# Minibinder variants against cytidine deaminase

The target is cytidine deaminase from Actinomycetes.

Target sequence: MDATDGAQAAPGPRVDWEALRAAAREAAERAYVPYSRFPVGAAALVDDGRVISGCNVENASYGLTLCAECTLVGQLRMSGGGRLVAFACVDGAGGVLMPCGRCRQLLWEFGGPSLLVDSARGVVAMTEVLPDAFGPADLEDEARRAPEDDGARRAPGNDETRRAPAGRTGAGGVQE

Starting binder: NRPLTNRDVYYYAQAVRDLGDPELFRRVMRALDEAREARDALERVQRALRETREEGIISAEDYEALMEAAERILGRR

Modelled complex:
Amino acid sequence: MDATDGAQAAPGPRVDWEALRAAAREAAERAYVPYSRFPVGAAALVDDGRVISGCNVENASYGLTLCAECTLVGQLRMSGGGRLVAFACVDGAGGVLMPCGRCRQLLWEFGGPSLLVDSARGVVAMTEVLPDAFGPADLEDEARRAPEDDGARRAPGNDETRRAPAGRTGAGGVQE
Amino acid sequence: NRPLTNRDVYYYAQAVRDLGDPELFRRVMRALDEAREARDALERVQRALRETREEGIISAEDYEALMEAAERILGRR
């Protein structure tokens, strides 16, 4: 596998986009979509050559619904981790889909700016899909400004038990 | 005028997804199931949103957001 020259990640000579789309279509057949009836499948090439896939999984409590990208990332972790290098997402008819907003951020986390994404206008880099992505470097700046990490919400040391049930704001604190 | 598609349903269901209220979701999906055209779906969803708002199932803020999403997704040409 030849090294690239450091330019924006070109599609490697080894990305078989038709095979990736086919894997995504196969994954869409496994989707659980009794509510929308809109199956979505995703497939990605990992930096070690694996192809992983995912499908959407709906829930009657719809906030628990998982996009195809979510289940794909779950498979990435369960099968050994790695970096996503190419990604395709399709509906049940094989039409190319772009990830929704929260899933674009998810893909950025595991593929970064060089991830190649299949789109209706051709293969594009993740930077074209989510040009102002929030990433780990942004957290380093945030950490310097907001040193509490949990966890480290506003509960500095021993602020108390909840005793003060008596009507004090409490425990929840600021969520990061 | 245009037909309601499963893609429309998918995207509007995403807008309901983060609220998580099962009764809201049930009524919205019923409204979408009964419609054949996007405008019909829009009107049925808007009625369901008004009813759930009047019944206290969703807040005024959530009502406004879901009404806007319905126009954006189901009201497009």

Nothing here is measured in a lab: the structures are computed, and each outcome is judged from the predicted interface.

## Variant 1: R17M/E64H

Binder R17, in helix 1, lies against target Y62, G63 and the like-charged R102, and shares a backbone hydrogen bond with G63. Binder E64, in helix 4, has no lasting target contact.

R17M/E64H is predicted to weaken binding, so the starting design remains the current lead. No reliable pose emerges. Methionine removes the charge repulsion, but arginine's reach and polar tip may matter more here.

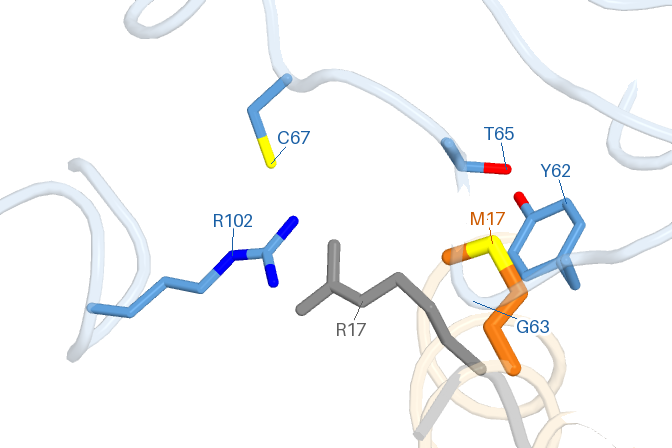
R17M overlaid on the starting pose near target Y62, G63 and R102, with the old side chain gray, the new one orange and target residues blue. Here and below, any dashes link polar atoms that lie close in one sampled model; only those that persist from model to model count as bonds in the text.

## Variant 2: N6Q/Y11N

In helix 1, binder N6 hydrogen-bonds to the backbone of target R37 and rests on R37 and F38. Binder Y11 only grazes target L97.

The pair comes out behind in the prediction and is dropped. Its placement is uncertain. Glutamine's extra methylene could misalign the hydrogen bond, though losing the tyrosine ring may also contribute.

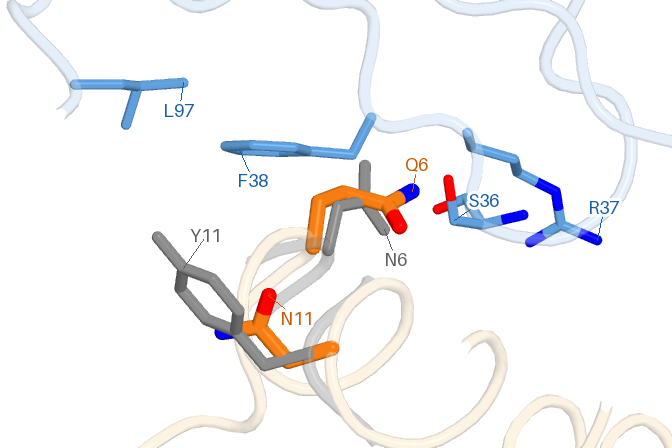
N6Q/Y11N overlaid on the starting pose, with target R37, F38 and L97.

## Variant 3: A13F/R17W

Both mutations put aromatic rings on helix 1. Binder A13 touches target Y62, as does binder R17, which also reaches target G63 and R102.

Predicted affinity falls, and the current lead stays. There is no dependable pose to inspect, but two bulky rings a turn apart might crowd target Y62.

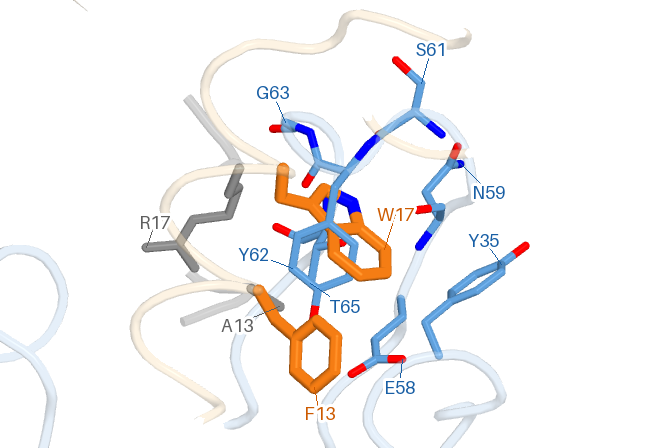
A13F/R17W superimposed on the starting pose beside target Y35, Y62 and G63.

## Variant 4: Q14E/R17D

Helix 1 gains two acidic residues. Binder Q14 brushes target Y62 and C100, while binder R17 sits close to the positive target R102.

This variant is predicted to bind worse and is set aside. Its pose is unresolved. Aspartate complements target R102 in charge, but is probably too short to replace arginine's packing.

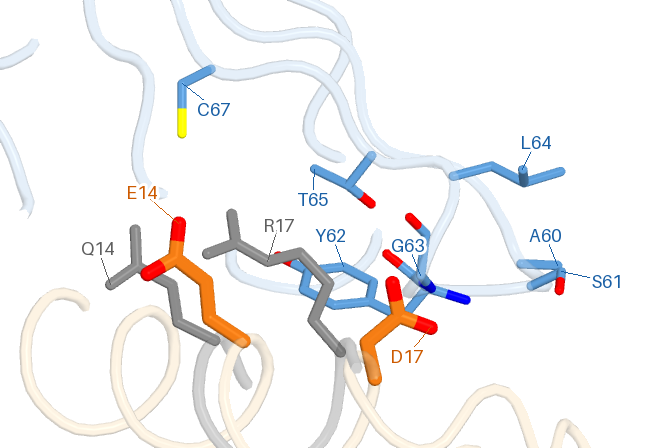
Q14E/R17D overlaid on the starting pose, with target Y62, G63 and T65.

## Variant 5: N6A/R17K

N6A removes the binder amide beside target R37 and F38. R17K keeps a positive charge at the position facing target Y62, G63 and R102.

The combination is predicted to be damaging and is not kept. No clear binding mode appears. Alanine cannot make a side-chain hydrogen bond and lysine lacks arginine's flat guanidinium group, so either could be responsible.

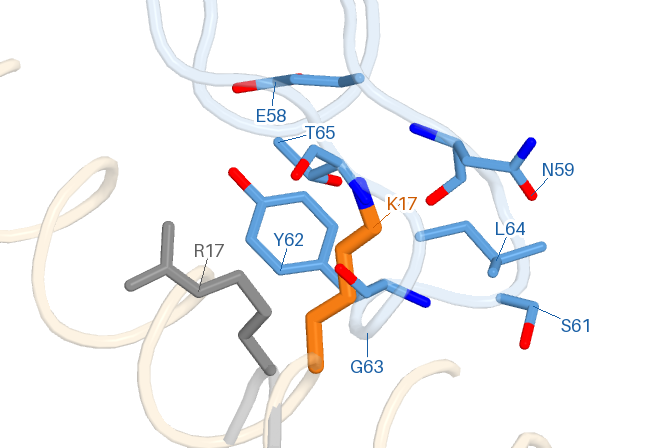
R17K placed on the starting pose near target Y62, G63 and T65.

## Variant 6: R7V/G20Y

Binder R7, in helix 1, leans on target F38. Binder G20, in the following loop, makes glancing contact with target S61 and G63.

The prediction puts R7V/G20Y behind the current lead, with no trustworthy pose. Valine may fall short of target F38, and the loop may need glycine's backbone freedom.

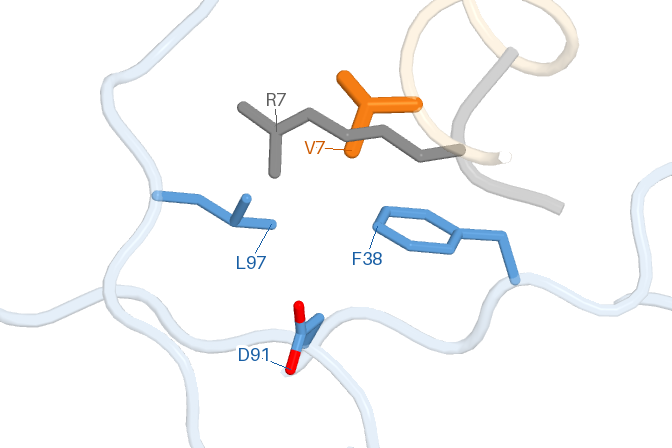
R7V overlaid on the starting pose, with target F38, D91 and L97.

## Variant 7: Y10I

Binder Y10, in helix 1, nestles against target S36, F38 and V40.

This single mutation is predicted to weaken binding, so tyrosine stays. The variant cannot be placed with confidence. A shorter, β-branched side chain probably fails to cover the largely hydrophobic patch that the ring spans.

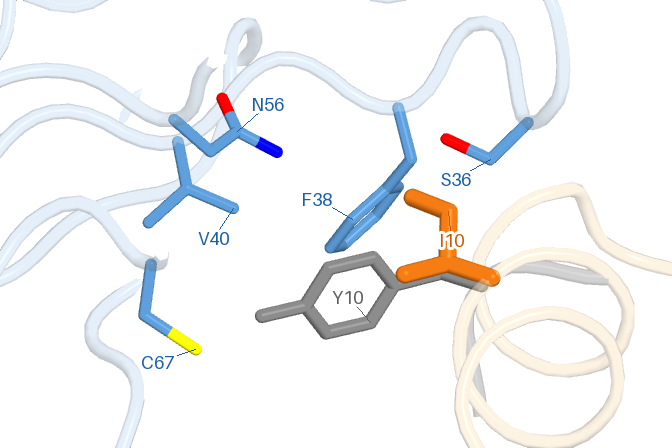
Y10I superimposed on the starting pose against target S36, F38 and V40.

## Variant 8: A13L/M29L

Binder A13, in helix 1, contacts only target Y62. Binder M29, in helix 2, rests on target Y35.

A13L/M29L is predicted to bind far better and becomes the current lead. The binder adopts a different pose, in which L13 meets target Y35, S36 and Y62, and binder L29 retains target Y35. Leucine at 13 plausibly fills space by the two tyrosines that alanine leaves empty, although neither mutation is tested alone.

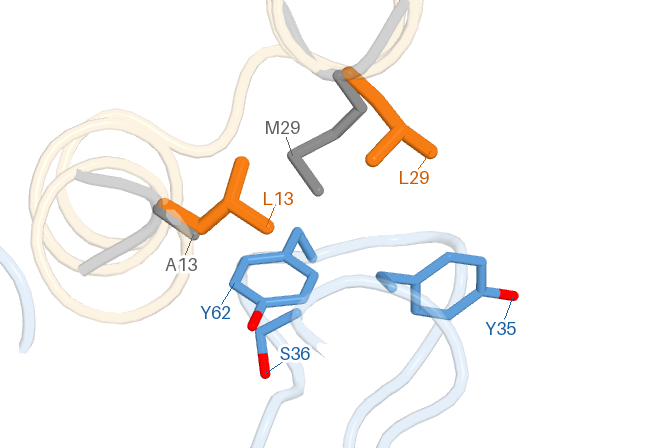
A13L/M29L with target Y35, S36 and Y62, the previous binder overlaid on the new pose.

## Variant 9: D18W/F25R

Binder D18, in helix 1, skims target R102. Binder F25, in helix 2, sits against target Y35, A60 and Y62.

Predicted affinity falls sharply, and both mutations are discarded. No credible pose remains. A charged group likely suits this aromatic patch poorly, and the bulky tryptophan may add to the cost.

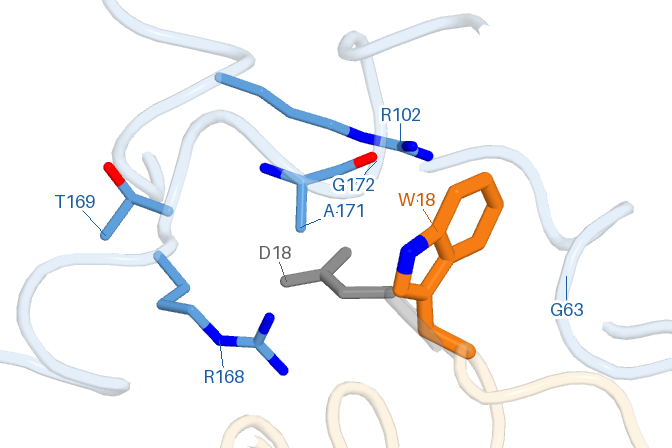
D18W overlaid on the current lead's pose, near target G63 and R102.

## Variant 10: F25I/L29I

Two helix 2 residues become isoleucine: binder F25, which contacts target Y35, A60 and Y62, and binder L29, which contacts target Y35.

The variant comes out far behind in the prediction and is dropped. In its altered pose, binder I25 keeps only target Y62, and binder I29 just reaches target A60 and Y62. Neither holds target Y35, suggesting that this surface needs a matching shape as well as hydrophobicity.

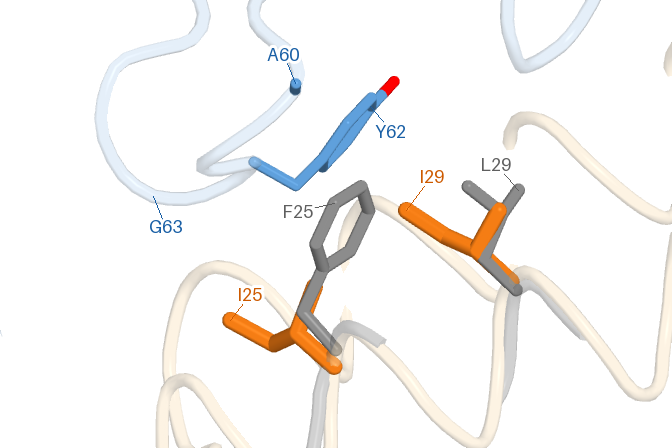
F25I/L29I with target A60, Y62 and G63, the previous binder overlaid on the new pose.

## Variant 11: L19V/D33T

Neither binder L19, in helix 1, nor binder D33, in helix 2, consistently touches the target in the current lead. The starting design's salt bridge from D33 to target R37 is already absent.

L19V/D33T is predicted to be advantageous and is carried forward. The pose changes, yet neither new residue makes a stable target contact, so the contacts do not explain the gain.

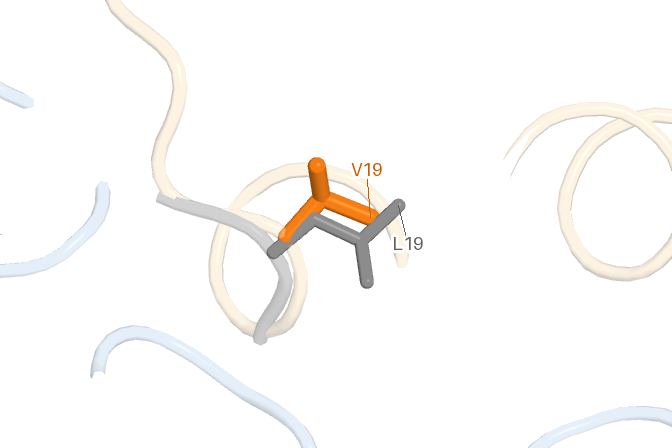
L19V with the previous binder overlaid on the new pose and no target residue near enough to draw.

## Variant 12: F25M/E61H

Binder F25 still lies against target Y35, A60 and Y62. Binder E61, in helix 4, has no regular partner on the target.

These mutations are predicted to weaken binding greatly, leaving the current lead in place. The pose shifts, binder M25 touches only target Y62, and binder R17 loses a contact with target T65. As with isoleucine, the likely problem is the loss of a broad, rigid ring.

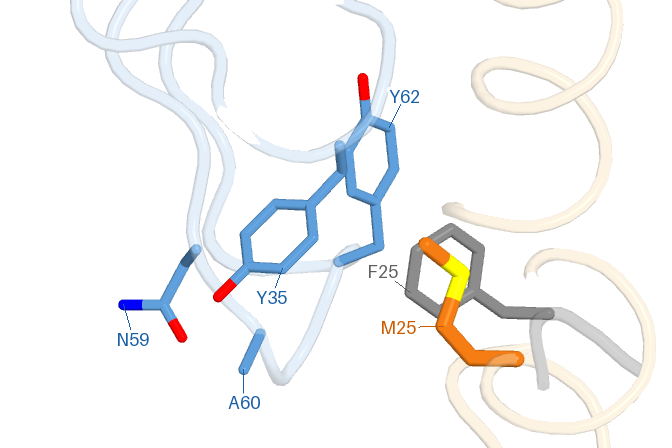
F25M beside target Y35, A60 and Y62.

## Variant 13: P22D

Binder P22, near the beginning of helix 2, makes no persistent target contact.

P22D is predicted to strengthen binding and joins the current lead. With a shift in pose, binder D22 touches target S61 and hydrogen-bonds to it. That bond is a likely source of the gain, and aspartate also generally suits the first turn of a helix.

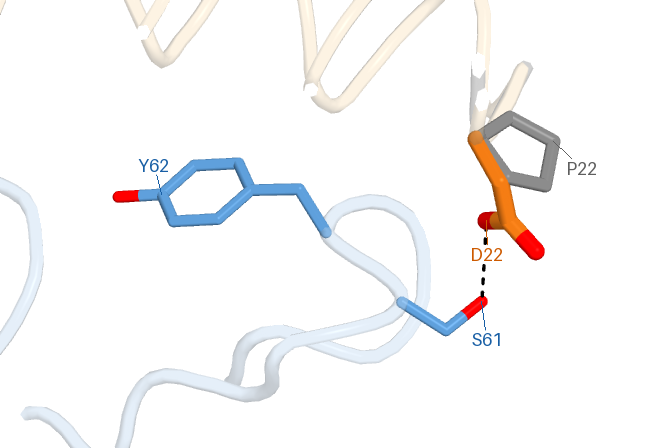
P22D with target S61 and Y62, the previous binder overlaid on the new pose.

## Variant 14: L13M/D18N

In the current lead, binder L13 presses on target S36 and Y62, and binder D18 lightly touches target R102.

Predicted affinity falls, so neither mutation is kept. Binder M13 retains target Y62 but loses S36, while binder N18 still grazes target R102. Branched leucine may fill this space better, though removing a negative charge near target R102 could also matter.

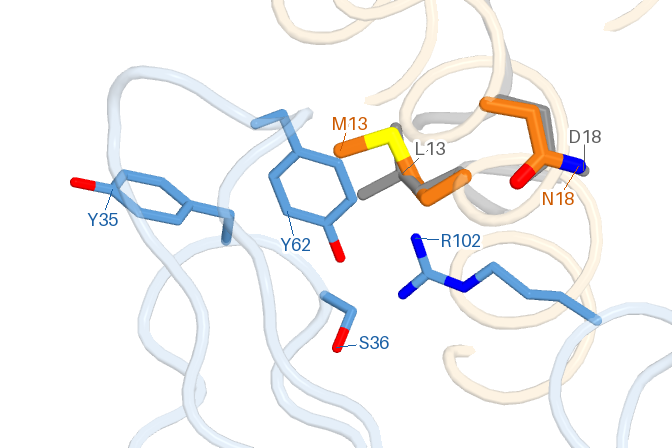
L13M/D18N with target Y35, S36, Y62 and R102.

## Variant 15: R7Y/R17T

Binder R7 now forms a salt bridge with target D91 as well as resting on F38. Binder R17 extends across target Y62, G63, T65 and R102.

Replacing both is predicted to be severely damaging, and the variant is set aside. It has no well-defined pose. Tyrosine cannot supply the salt bridge, and threonine is probably too short for the surface that arginine covers.

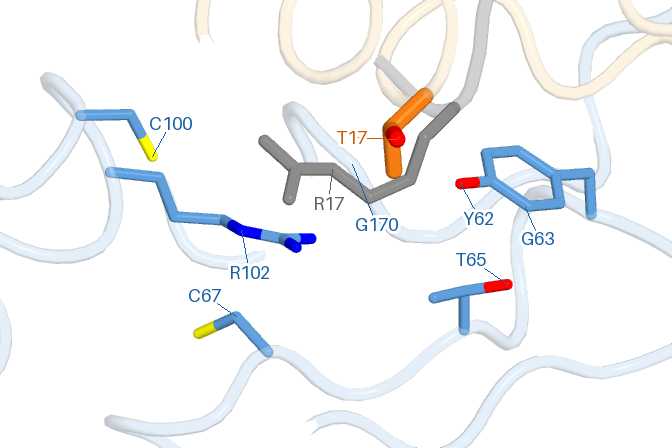
R17T beside target Y62, G63, T65 and R102.

## Variant 16: R17Y/R26Y

Tyrosine replaces binder R17, which contacts target Y62, G63, T65 and R102, and binder R26, a helix 2 residue without a consistent target contact.

The variant is predicted to bind much worse than the current lead and is dropped. No convincing pose results. A stiff ring may be unable to follow arginine's path, although an effect of R26Y cannot be excluded.

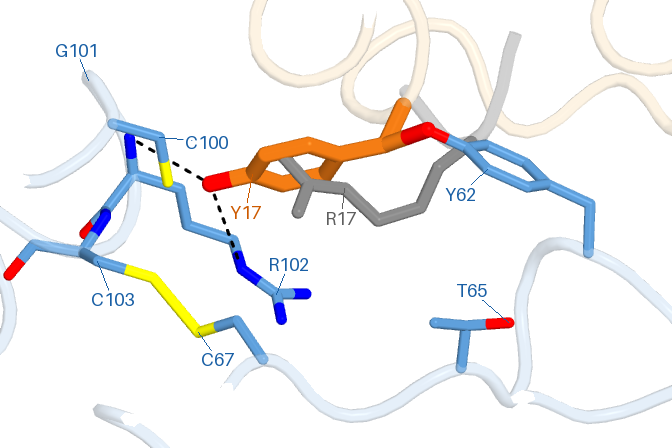
R17Y beside target Y62, T65 and R102.

## The best design

The best design is variant 13, which carries A13L/L19V/P22D/M29L/D33T. It is predicted to bind far better than the start, and its interface is modelled with confidence.

Final sequence: NRPLTNRDVYYYLQAVRDVGDDELFRRVLRALTEAREARDALERVQRALRETREEGIISAEDYEALMEAAERILGRR

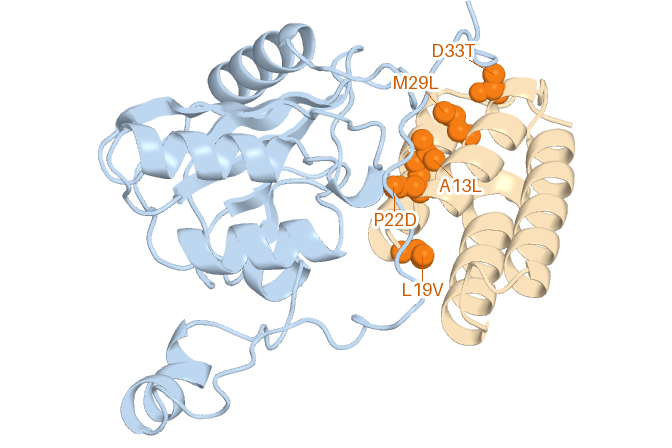
The whole final complex, with the target pale blue, the binder pale orange and side chains that differ from the start as orange spheres.

## What this target wants from a binder

The predictions favor a well-fitted hydrophobic cluster against target Y35 and Y62, with leucine at binder positions 13 and 29 and phenylalanine at 25. Beside it, they favor aspartate at binder position 22, hydrogen-bonded to target S61.

Along helix 1, the preferred design has a short amide at 6 for the backbone of target R37, arginine at 7 for target F38 and D91, valine at 9 against target S36, and an aromatic ring at 10 over target F38 and V40. It keeps binder R17 despite the nearby target R102. Every variant replacing that arginine is predicted to bind worse, though each carries a second mutation. Binder V19 and T33 are favored as a pair, for reasons the contacts do not reveal.

The predictions argue against trading the rings at binder positions 10 and 25 for the non-aromatic side chains tried, and against changing binder R17 merely to relieve a like charge. Only Y10I and P22D are tested alone, so the other preferences are inferred from paired mutations and modelled contacts.